# Side-chain changes in a minibinder against a MaoC family dehydratase

The binder covers a surface formed mostly by loops, together with part of the adjoining strands, on a MaoC family dehydratase from Actinomycetes. All structures here are computed, and every statement about binding is inferred from them without experimental measurement.

Target sequence: MRVIAGPADLAALAGTRLGASGFRTIEQRQIDAFAALTGDQQWIHTDAERAATGPFGVTIAHGMLTLSLGVALLAEVFRVDGANLVLHKGFDQVRFGVPVRCGSRVRLLADLTGVTPRARGFTEATLAVTMEIERRTRPAYTALARMLYQEAPACVR

Starting minibinder, 85 residues: GSGNKYFGQVEHEDPKTGISYAAEATIVPNPSSSDPNDFIITEIKYHVWDKKLERYVPAKVSPELKKILLPKLQEVVKKGRFYPD

Modelled complex:
């Protein structure tokens, strides 16, 4: 994990790879929980018997599950200290690739591609993220993640 | 996806060395066939597992390894176990 002293220090790292998370196993219980929460109960995610004879041979994770998991895995890649708050502003250019089979191990890679200072102590960071699947040569997805970090108030009492 | 490209992957671990290899195929509908389910391989990229990086990296593979990996890729095409770009 990389530790960055504060939002203002992000600019010096622009154009570099921040690192990769550990691998995490995608289990059926997580897929089922995501399906229940979101209402996306399609058989390719939730019906193991039917999926076994389907196009993927096993259930697969929702693309949106893997995208959402990337937020948690990004916290394993780096941390920005001295932030009052962090906002996930959005994604650009999300492209899903290899379906993530139940039982697959995934990890997130993050490259810091841009940093833009904003008003009121905000720093906007653009991250090129890649969700890798263990033992696959192509990713589950690539995206540009946009993060806003607000500088914590100075200790002025 | 805008193209007719699909991708499939197979692996082989050499039992003598324990080294893992992957072959990734680019697969397209057969342009010489009227059957929409007739696919062919147009490109193969070979990889070796890098234990330090925990990632497949591009590699050249021996003719002997190609003889093992290519039939596995043909089975992928036959069974439709490939995905669109």
């Amino acid at each position: 994990m990389r530790v960055i002293a504060g939002p203002a220090d992000l600019a010096a790292l622009a154009g570099t790879r921040l690192g990769a998370s550990g691998f995490r196993t995608i289990e059926q219980r997580q897929i089922d929980a995501f399906a229940a929460l979101t209402g996306d109960q399609q058989w390719i995610h939730t019906d193991a018997e039917r999926a076994a004879t389907g196009p993927f041979g096993v259930t697969i994770a929702h693309g949106m599950l893997t995208l959402s998991l990337g937020v948690a895995l990004l916290a394993e890649v780096f941390r920005v200290d001295g932030a009052n708050l962090v906002l996930h502003k959005g994604f650009d250019q999300v492209r899903f690739g290899v379906p993530v089979r139940c039982g697959s191990r995934v990890r997130l890679l993050a490259d810091l591609t841009g940093v833009t200072p904003r008003a009121r102590g905000f720093t906007e960071a653009t991250l090129a993220v890649t969700m890798e699947i263990e033992r696959r040569t192509r990713p589950a997805y690539t995206a540009l993640a946009r993060m806003l970090y607000q500088e914590a108030p100075a200790c002025v009492r | 996806g805008s193209g007719n490209k699909y991708f499939g992957q197979v692996e082989h671990e050499d039992p003598k060395t324990g080294i893992s290899y992957a072959a990734e195929a680019t697969i397209v509908p057969n342009p010489s066939s009227s059957d929409p389910n007739d696919f062919i391989i147009t490109e193969i990229k070979y990889h070796v597992w890098d234990k330090k990086l925990e990632r497949y990296v591009p590699a050249k593979v021996s003719p002997e390894l190609k003889k093992i990996l290519l039939p596995k890729l043909q089975e992928v095409v036959k069974k439709g176990r490939f995905y669109p770009d």

In the starting model, the binder's strands lie against the target loop running from Arg135 to Arg138. Binder residues 53 to 55 meet target Phe23, Arg107 and Glu132, while the binder's tail reaches target Pro99. Each variant is made from and compared with the reference, the best design so far, which is initially the starting design.

## F7E, W49E and R55Q

The changes F7E, W49E and R55Q are together predicted to diminish binding. In the reference, binder Phe7 rests against target Arg138, Trp49 covers target Glu134 and Arg135, and Arg55 forms a salt bridge with target Glu132. The variant cannot be placed reliably, so its contacts are unknown. Lost aromatic packing is a possible cause, and the starting design is retained.

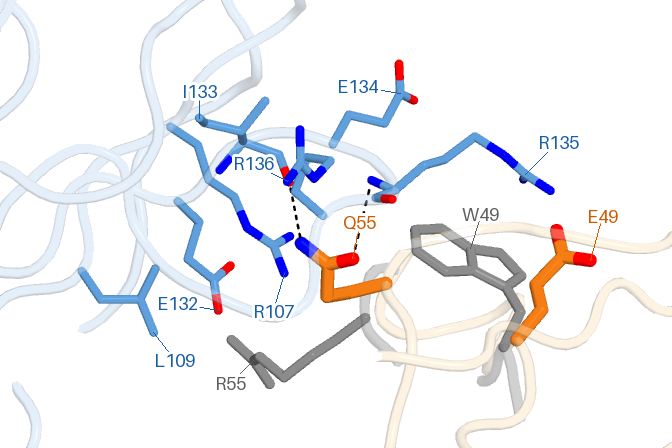
R55Q and W49E near target Arg107, Glu132, Glu134 and Arg135, with old side chains in gray, new ones in orange and target residues in blue. In every panel, a dashed line is a polar contact in that particular model; a bond that most other predictions lack is treated as absent in the text.

## Y83D

Y83D is predicted to boost binding. Tyr83, in the binder's tail, lies against target Pro99. Aspartate keeps that contact and adds salt bridges to target Arg101 and Arg136, suggesting that a carboxylate uses nearby positive charge that the neutral ring leaves unpaired. This variant becomes the reference.

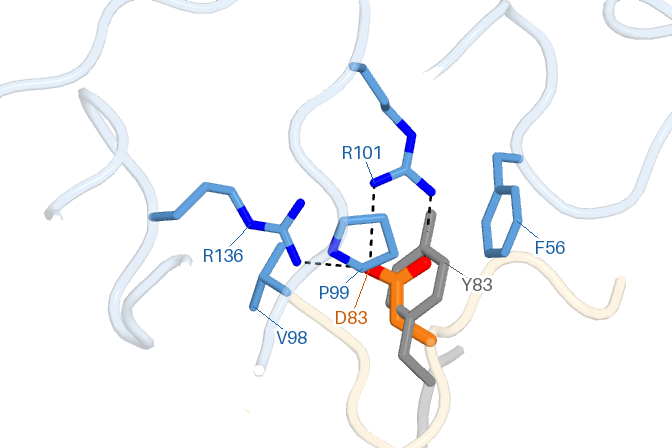
Y83D beside target Pro99, Arg101 and Arg136.

## Q9H, L53F and R55Q

Combining Q9H, L53F and R55Q diminishes predicted binding. Gln9, on the binder's first strand, hydrogen bonds to the backbone of target Arg135 and to both backbone and side chain of Thr137; histidine keeps only the bond to Arg135. Binder Gln55 loses the salt bridge to target Glu132, while Phe53 preserves a backbone bond to target Arg107. Either loss could matter, and none of the changes is kept.

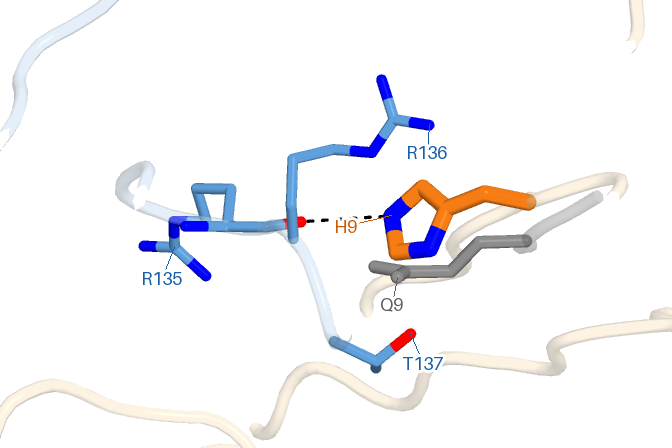
Q9H with target Arg135, Arg136 and Thr137.

## F7M, E24D and Y56F

With F7M, E24D and Y56F, binding is predicted to receive a boost. The binder's flexible Met7 retains contact with target Arg138 and also reaches Gly97 and Val98. On the second strand, the shorter Asp24 keeps the salt bridge to target Arg138 but gives up a hydrogen bond to Thr137. Binder Phe56 still lies against target Arg135 and Thr137, without tyrosine's hydrogen bond to Arg135.

Elsewhere, binder Thr26 and the Ala25 backbone gain hydrogen bonds to target Arg138, and binder Asp85 pairs with target Arg95. A closer fit around Arg138 may explain the gain, although no single change can be credited. All three are carried forward.

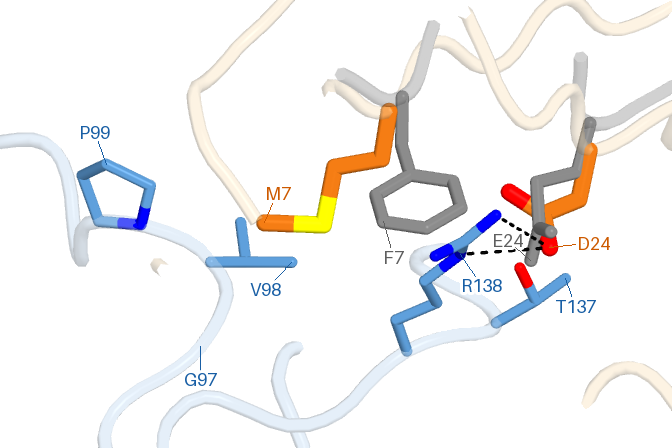
E24D and F7M near target Gly97, Val98, Thr137 and Arg138.

## G1A, E11N and D24E

The variant carrying G1A, E11N and D24E is predicted to have diminished binding. Binder Asn11 replaces a salt bridge to target Arg135 with a hydrogen bond to its backbone. Glu24 regains the bond to target Thr137, but binder Met7 loses target Gly97 and Val98, and the Ala25 backbone bond disappears. Position 1 has little contact in either form. Lost charge pairing and packing may both contribute, and the reference stands.

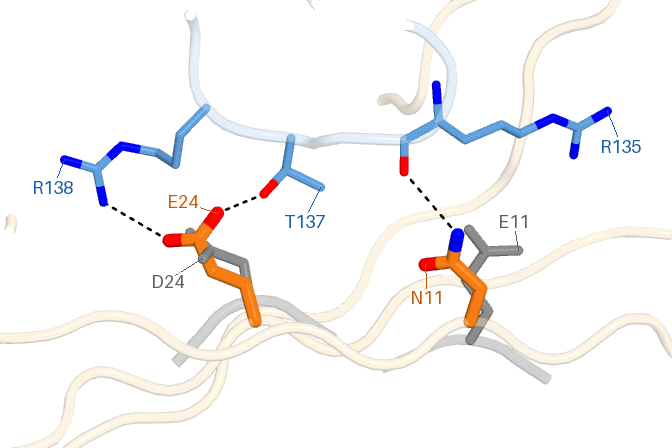
D24E and E11N alongside target Arg135, Thr137 and Arg138.

## A22L, A25E and L53P

A22L, A25E and L53P are predicted to diminish binding greatly. Binder Ala22 only grazes target Thr137, while Ala25 and Leu53 bond through their backbones to target Arg138 and Arg107, respectively. No dependable arrangement emerges for the variant, which is discarded. Leucine might crowd the interface, or proline distort the binder's loop, but there are no contacts to test either idea.

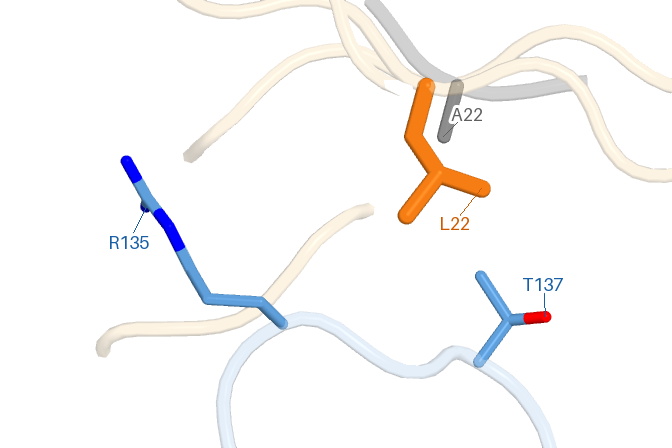
A22L near target Arg135 and Thr137.

## E11N

On its own, E11N is predicted to diminish binding. The first-strand salt bridge to target Arg135 again gives way to a hydrogen bond with its backbone. New bonds from binder Gln9 to target Arg136 and from binder Asp24 to target Thr137 apparently fail to compensate. This isolated change suggests that negative charge matters here, and Glu11 stays.

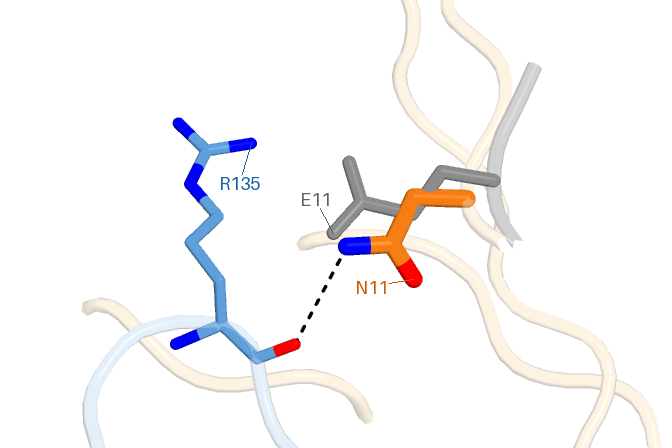
E11N beside target Arg135.

## K60N

K60N leaves predicted binding essentially unchanged. Neither lysine nor asparagine at this binder loop position makes lasting contact with the target, which probably explains the indifference. The reference keeps Lys60.

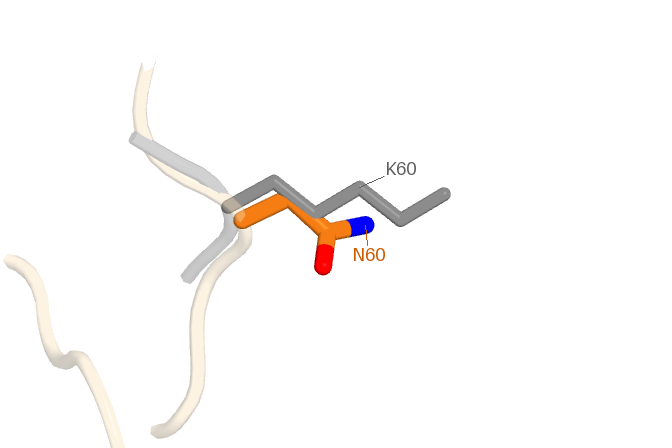
K60N, with no target residue near enough to draw.

## D83N

D83N is predicted to diminish binding sharply. Asparagine still touches target Pro99 but loses the salt bridges to Arg101 and Arg136. Because the amide is nearly the same size as the carboxylate, the comparison points to charge as the source of aspartate's advantage, consistent with its earlier gain over tyrosine. Binder Asp83 is retained.

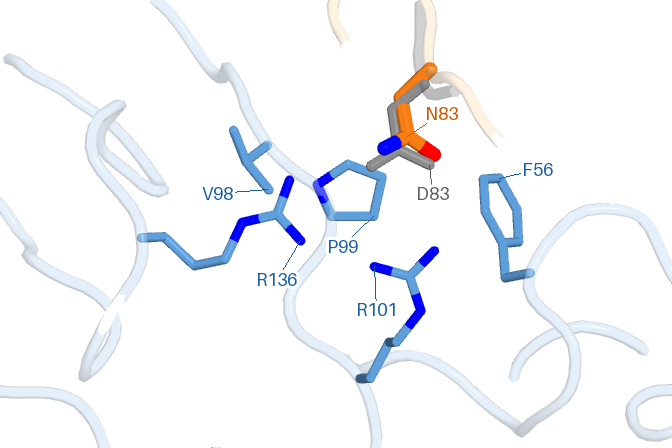
D83N with target Pro99, Arg101 and Arg136.

## L53V

Predicted binding is about the same after L53V. Both residues hydrogen bond to target Arg107 through the binder backbone, an interaction that need not depend on side-chain length. The change is not adopted.

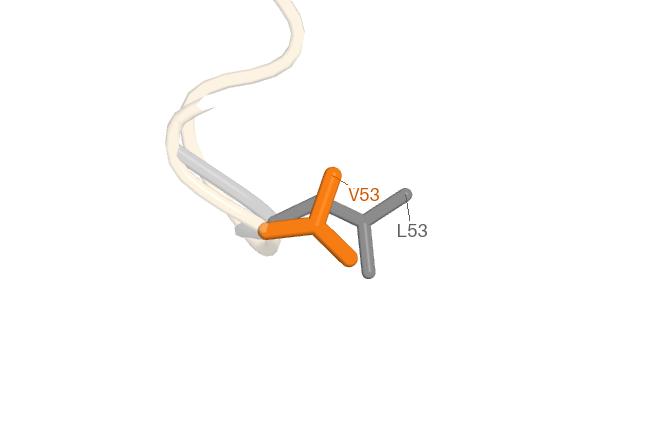
L53V, with no target residue within drawing distance.

## E54R, R55I and D85L

Together, E54R, R55I and D85L greatly diminish predicted binding. On the binder's fourth strand, Arg54 stays against target Phe23 and pairs with Glu134, but loses the backbone bond to Arg107 and approaches the similarly charged Arg105. Binder Ile55 touches target Glu132 without a salt bridge, and Leu85 exchanges salt bridges to target Arg95 and Arg138 for simple contact with Arg138. The combined polar losses plausibly outweigh the new pairing, and the reference is unchanged.

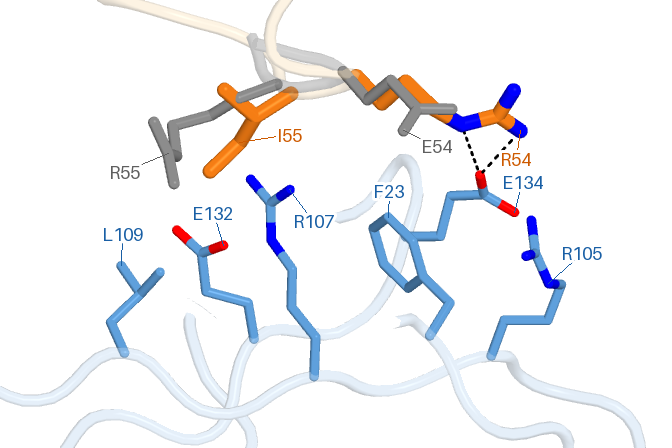
E54R and R55I among target Phe23, Arg105, Arg107, Glu132 and Glu134.

## E11R, D24E and E54D

Introducing E11R, D24E and E54D is predicted to diminish binding severely. In the reference, binder Glu11 and Asp24 pair with target Arg135 and Arg138, and binder Glu54 meets target Phe23 and Arg107. The variant's placement is too uncertain to assign contacts. Repulsion between binder Arg11 and target Arg135 would fit the E11N result, but is not isolated here. The variant is set aside.

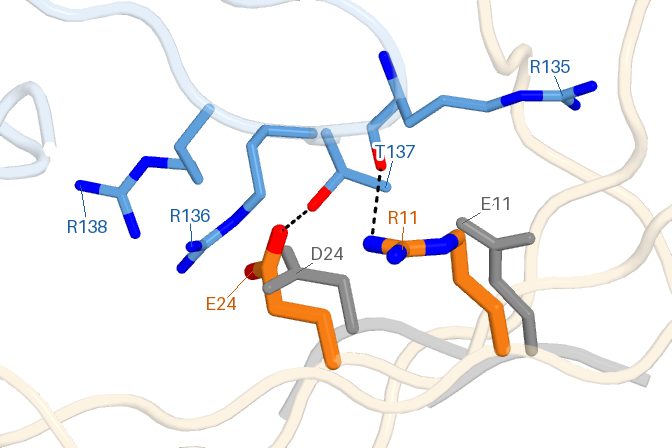
D24E and E11R along target Arg135 to Arg138.

## A25L

A25L has no appreciable effect on predicted binding. Leucine preserves the backbone hydrogen bond from the binder's second strand to target Arg138, and its extra bulk adds no target contact. Ala25 remains in the reference.

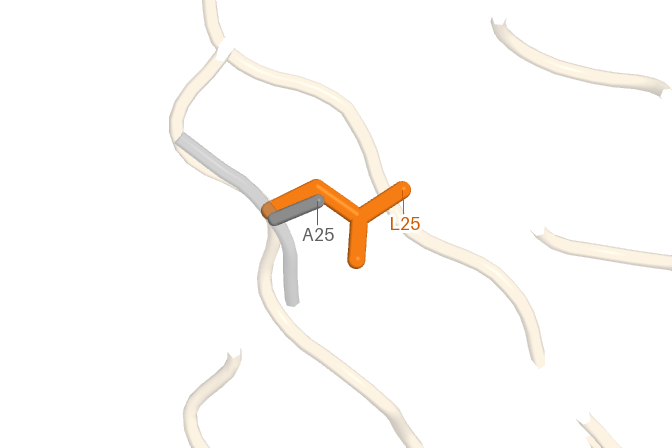
A25L, with no target residue close enough to appear.

## Q9Y, E11V and D85A

Q9Y, E11V and D85A are predicted to diminish binding substantially. Binder Tyr9 still lies against target Arg136 and Thr137 but, like histidine, loses the hydrogen bonds to Thr137. Val11 cannot pair with target Arg135, and Ala85 loses the tail's salt bridges to target Arg95 and Arg138. Removing several polar contacts probably explains the decline, though their shares are unresolved. None of these changes is retained.

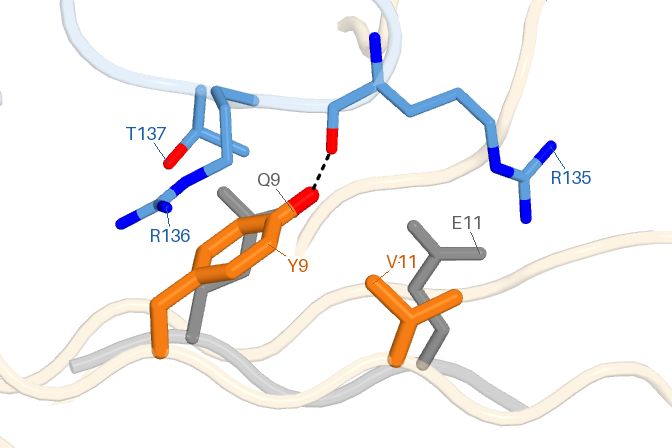
Q9Y and E11V beside target Arg135, Arg136 and Thr137.

## A23G, R55K and D85T

The combination of A23G, R55K and D85T is predicted to boost binding. Binder Lys55 keeps the salt bridge to target Glu132 without arginine's close approach to target Arg17 and Arg107, which may relieve repulsion. Position 23 has no persistent target contact before or after, and Thr85 gives up its predecessor's salt bridges, so these appear dispensable in this setting.

Binder Gln9 and Asp24 gain hydrogen bonds to target Arg136 and Thr137, respectively, while the Ala25 backbone bond and Met7's contact with target Gly97 are lost. The changes cannot be judged separately, and all enter the reference.

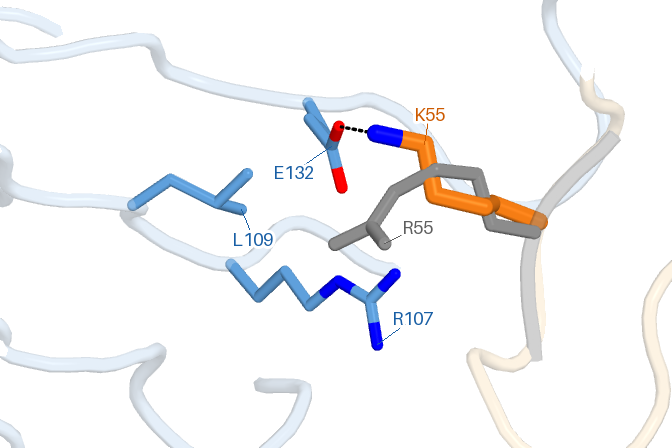
R55K near target Arg107, Leu109 and Glu132.

## E11W, D24R and A25D

With E11W, D24R and A25D, predicted binding is greatly diminished. These changes remove the binder carboxylates that pair with target Arg135 and Arg138, and add one where alanine scarcely reaches Arg138. The variant has no trustworthy bound model, so lost salt bridges and repulsion from binder Arg24 remain inferences. The reference is kept.

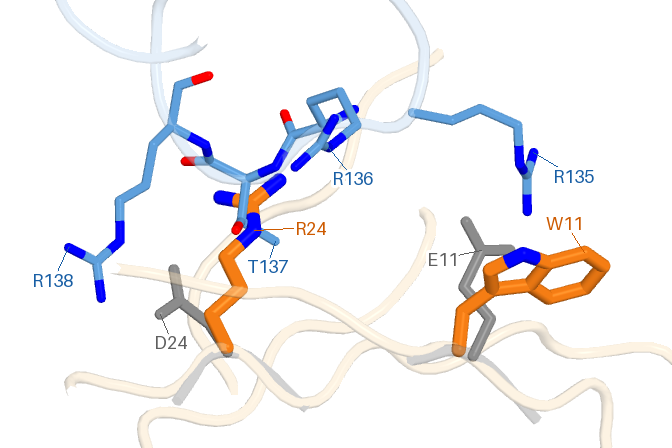
D24R and E11W, with the variant laid onto the earlier design's pose, beside target Arg135 to Arg138.

## M7N, L53D and F56D

M7N, L53D and F56D are predicted to diminish binding strongly. Binder Asn7 keeps contact with target Arg138 but loses Val98, and Asp53 loses the backbone bond to target Arg107. Binder Asp56 gains a salt bridge to target Arg135 at the expense of the ring's packing against Arg135 and Thr137. Binder Lys55 also loses its pairing with target Glu132. Added negative charge thus seems unable to replace these contacts, and the variant is dropped.

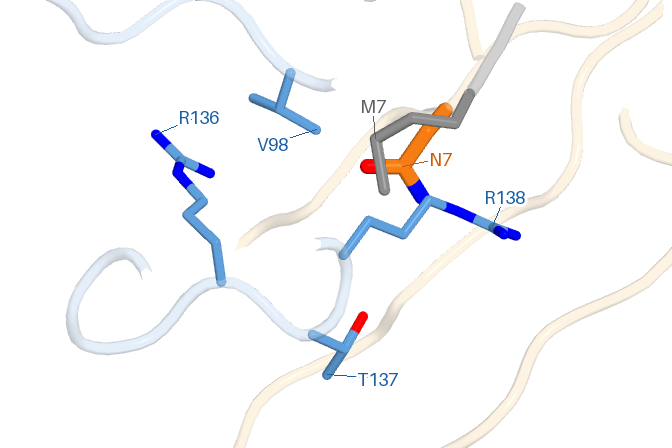
M7N near target Val98, Arg136, Thr137 and Arg138.

## The resulting design

The best design overall carries F7M, A23G, E24D, R55K, Y56F, Y83D and D85T. Together these are predicted to boost binding greatly over the starting design, and the interface is modelled with confidence.

Final sequence: GSGNKYMGQVEHEDPKTGISYAGDATIVPNPSSSDPNDFIITEIKYHVWDKKLEKFVPAKVSPELKKILLPKLQEVVKKGRFDPT

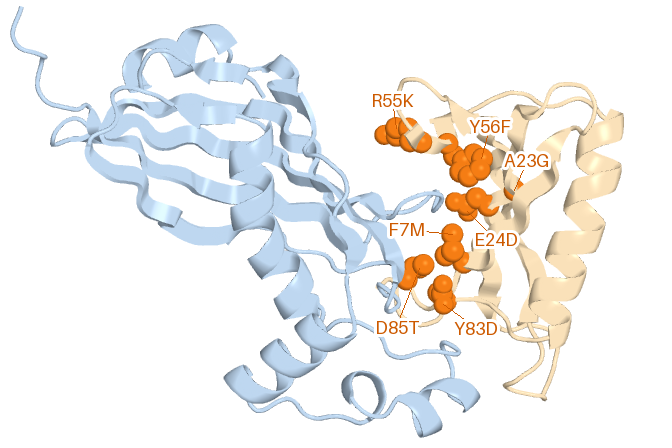
The whole final complex, with the target in pale blue, the binder in pale orange and side chains that differ from the start as orange spheres.

## What the target wants from a binder

The predictions favor carboxylates placed opposite particular target arginines. Single changes support binder Asp83, facing Arg101 and Arg136, and binder Glu11, facing Arg135. Evidence from combined changes favors a short acid at binder position 24 for target Arg138, glutamine at 9 to hydrogen bond along the target loop, and lysine at 55 to reach target Glu132 among its basic neighbors.

The models also favor packing around these polar contacts: methionine at binder position 7 against target Val98 and Arg138, and aromatic rings at 49 and 56 against target Arg135. The backbone at binder positions 53 and 54 holds target Arg107, while L53V, A25L and K60N make little predicted difference. The predictions argue against neutralizing positions 11 or 83 and, less directly, against placing arginine at 11, 24 or 54 or exchanging packing residues for acids merely because the surface is basic.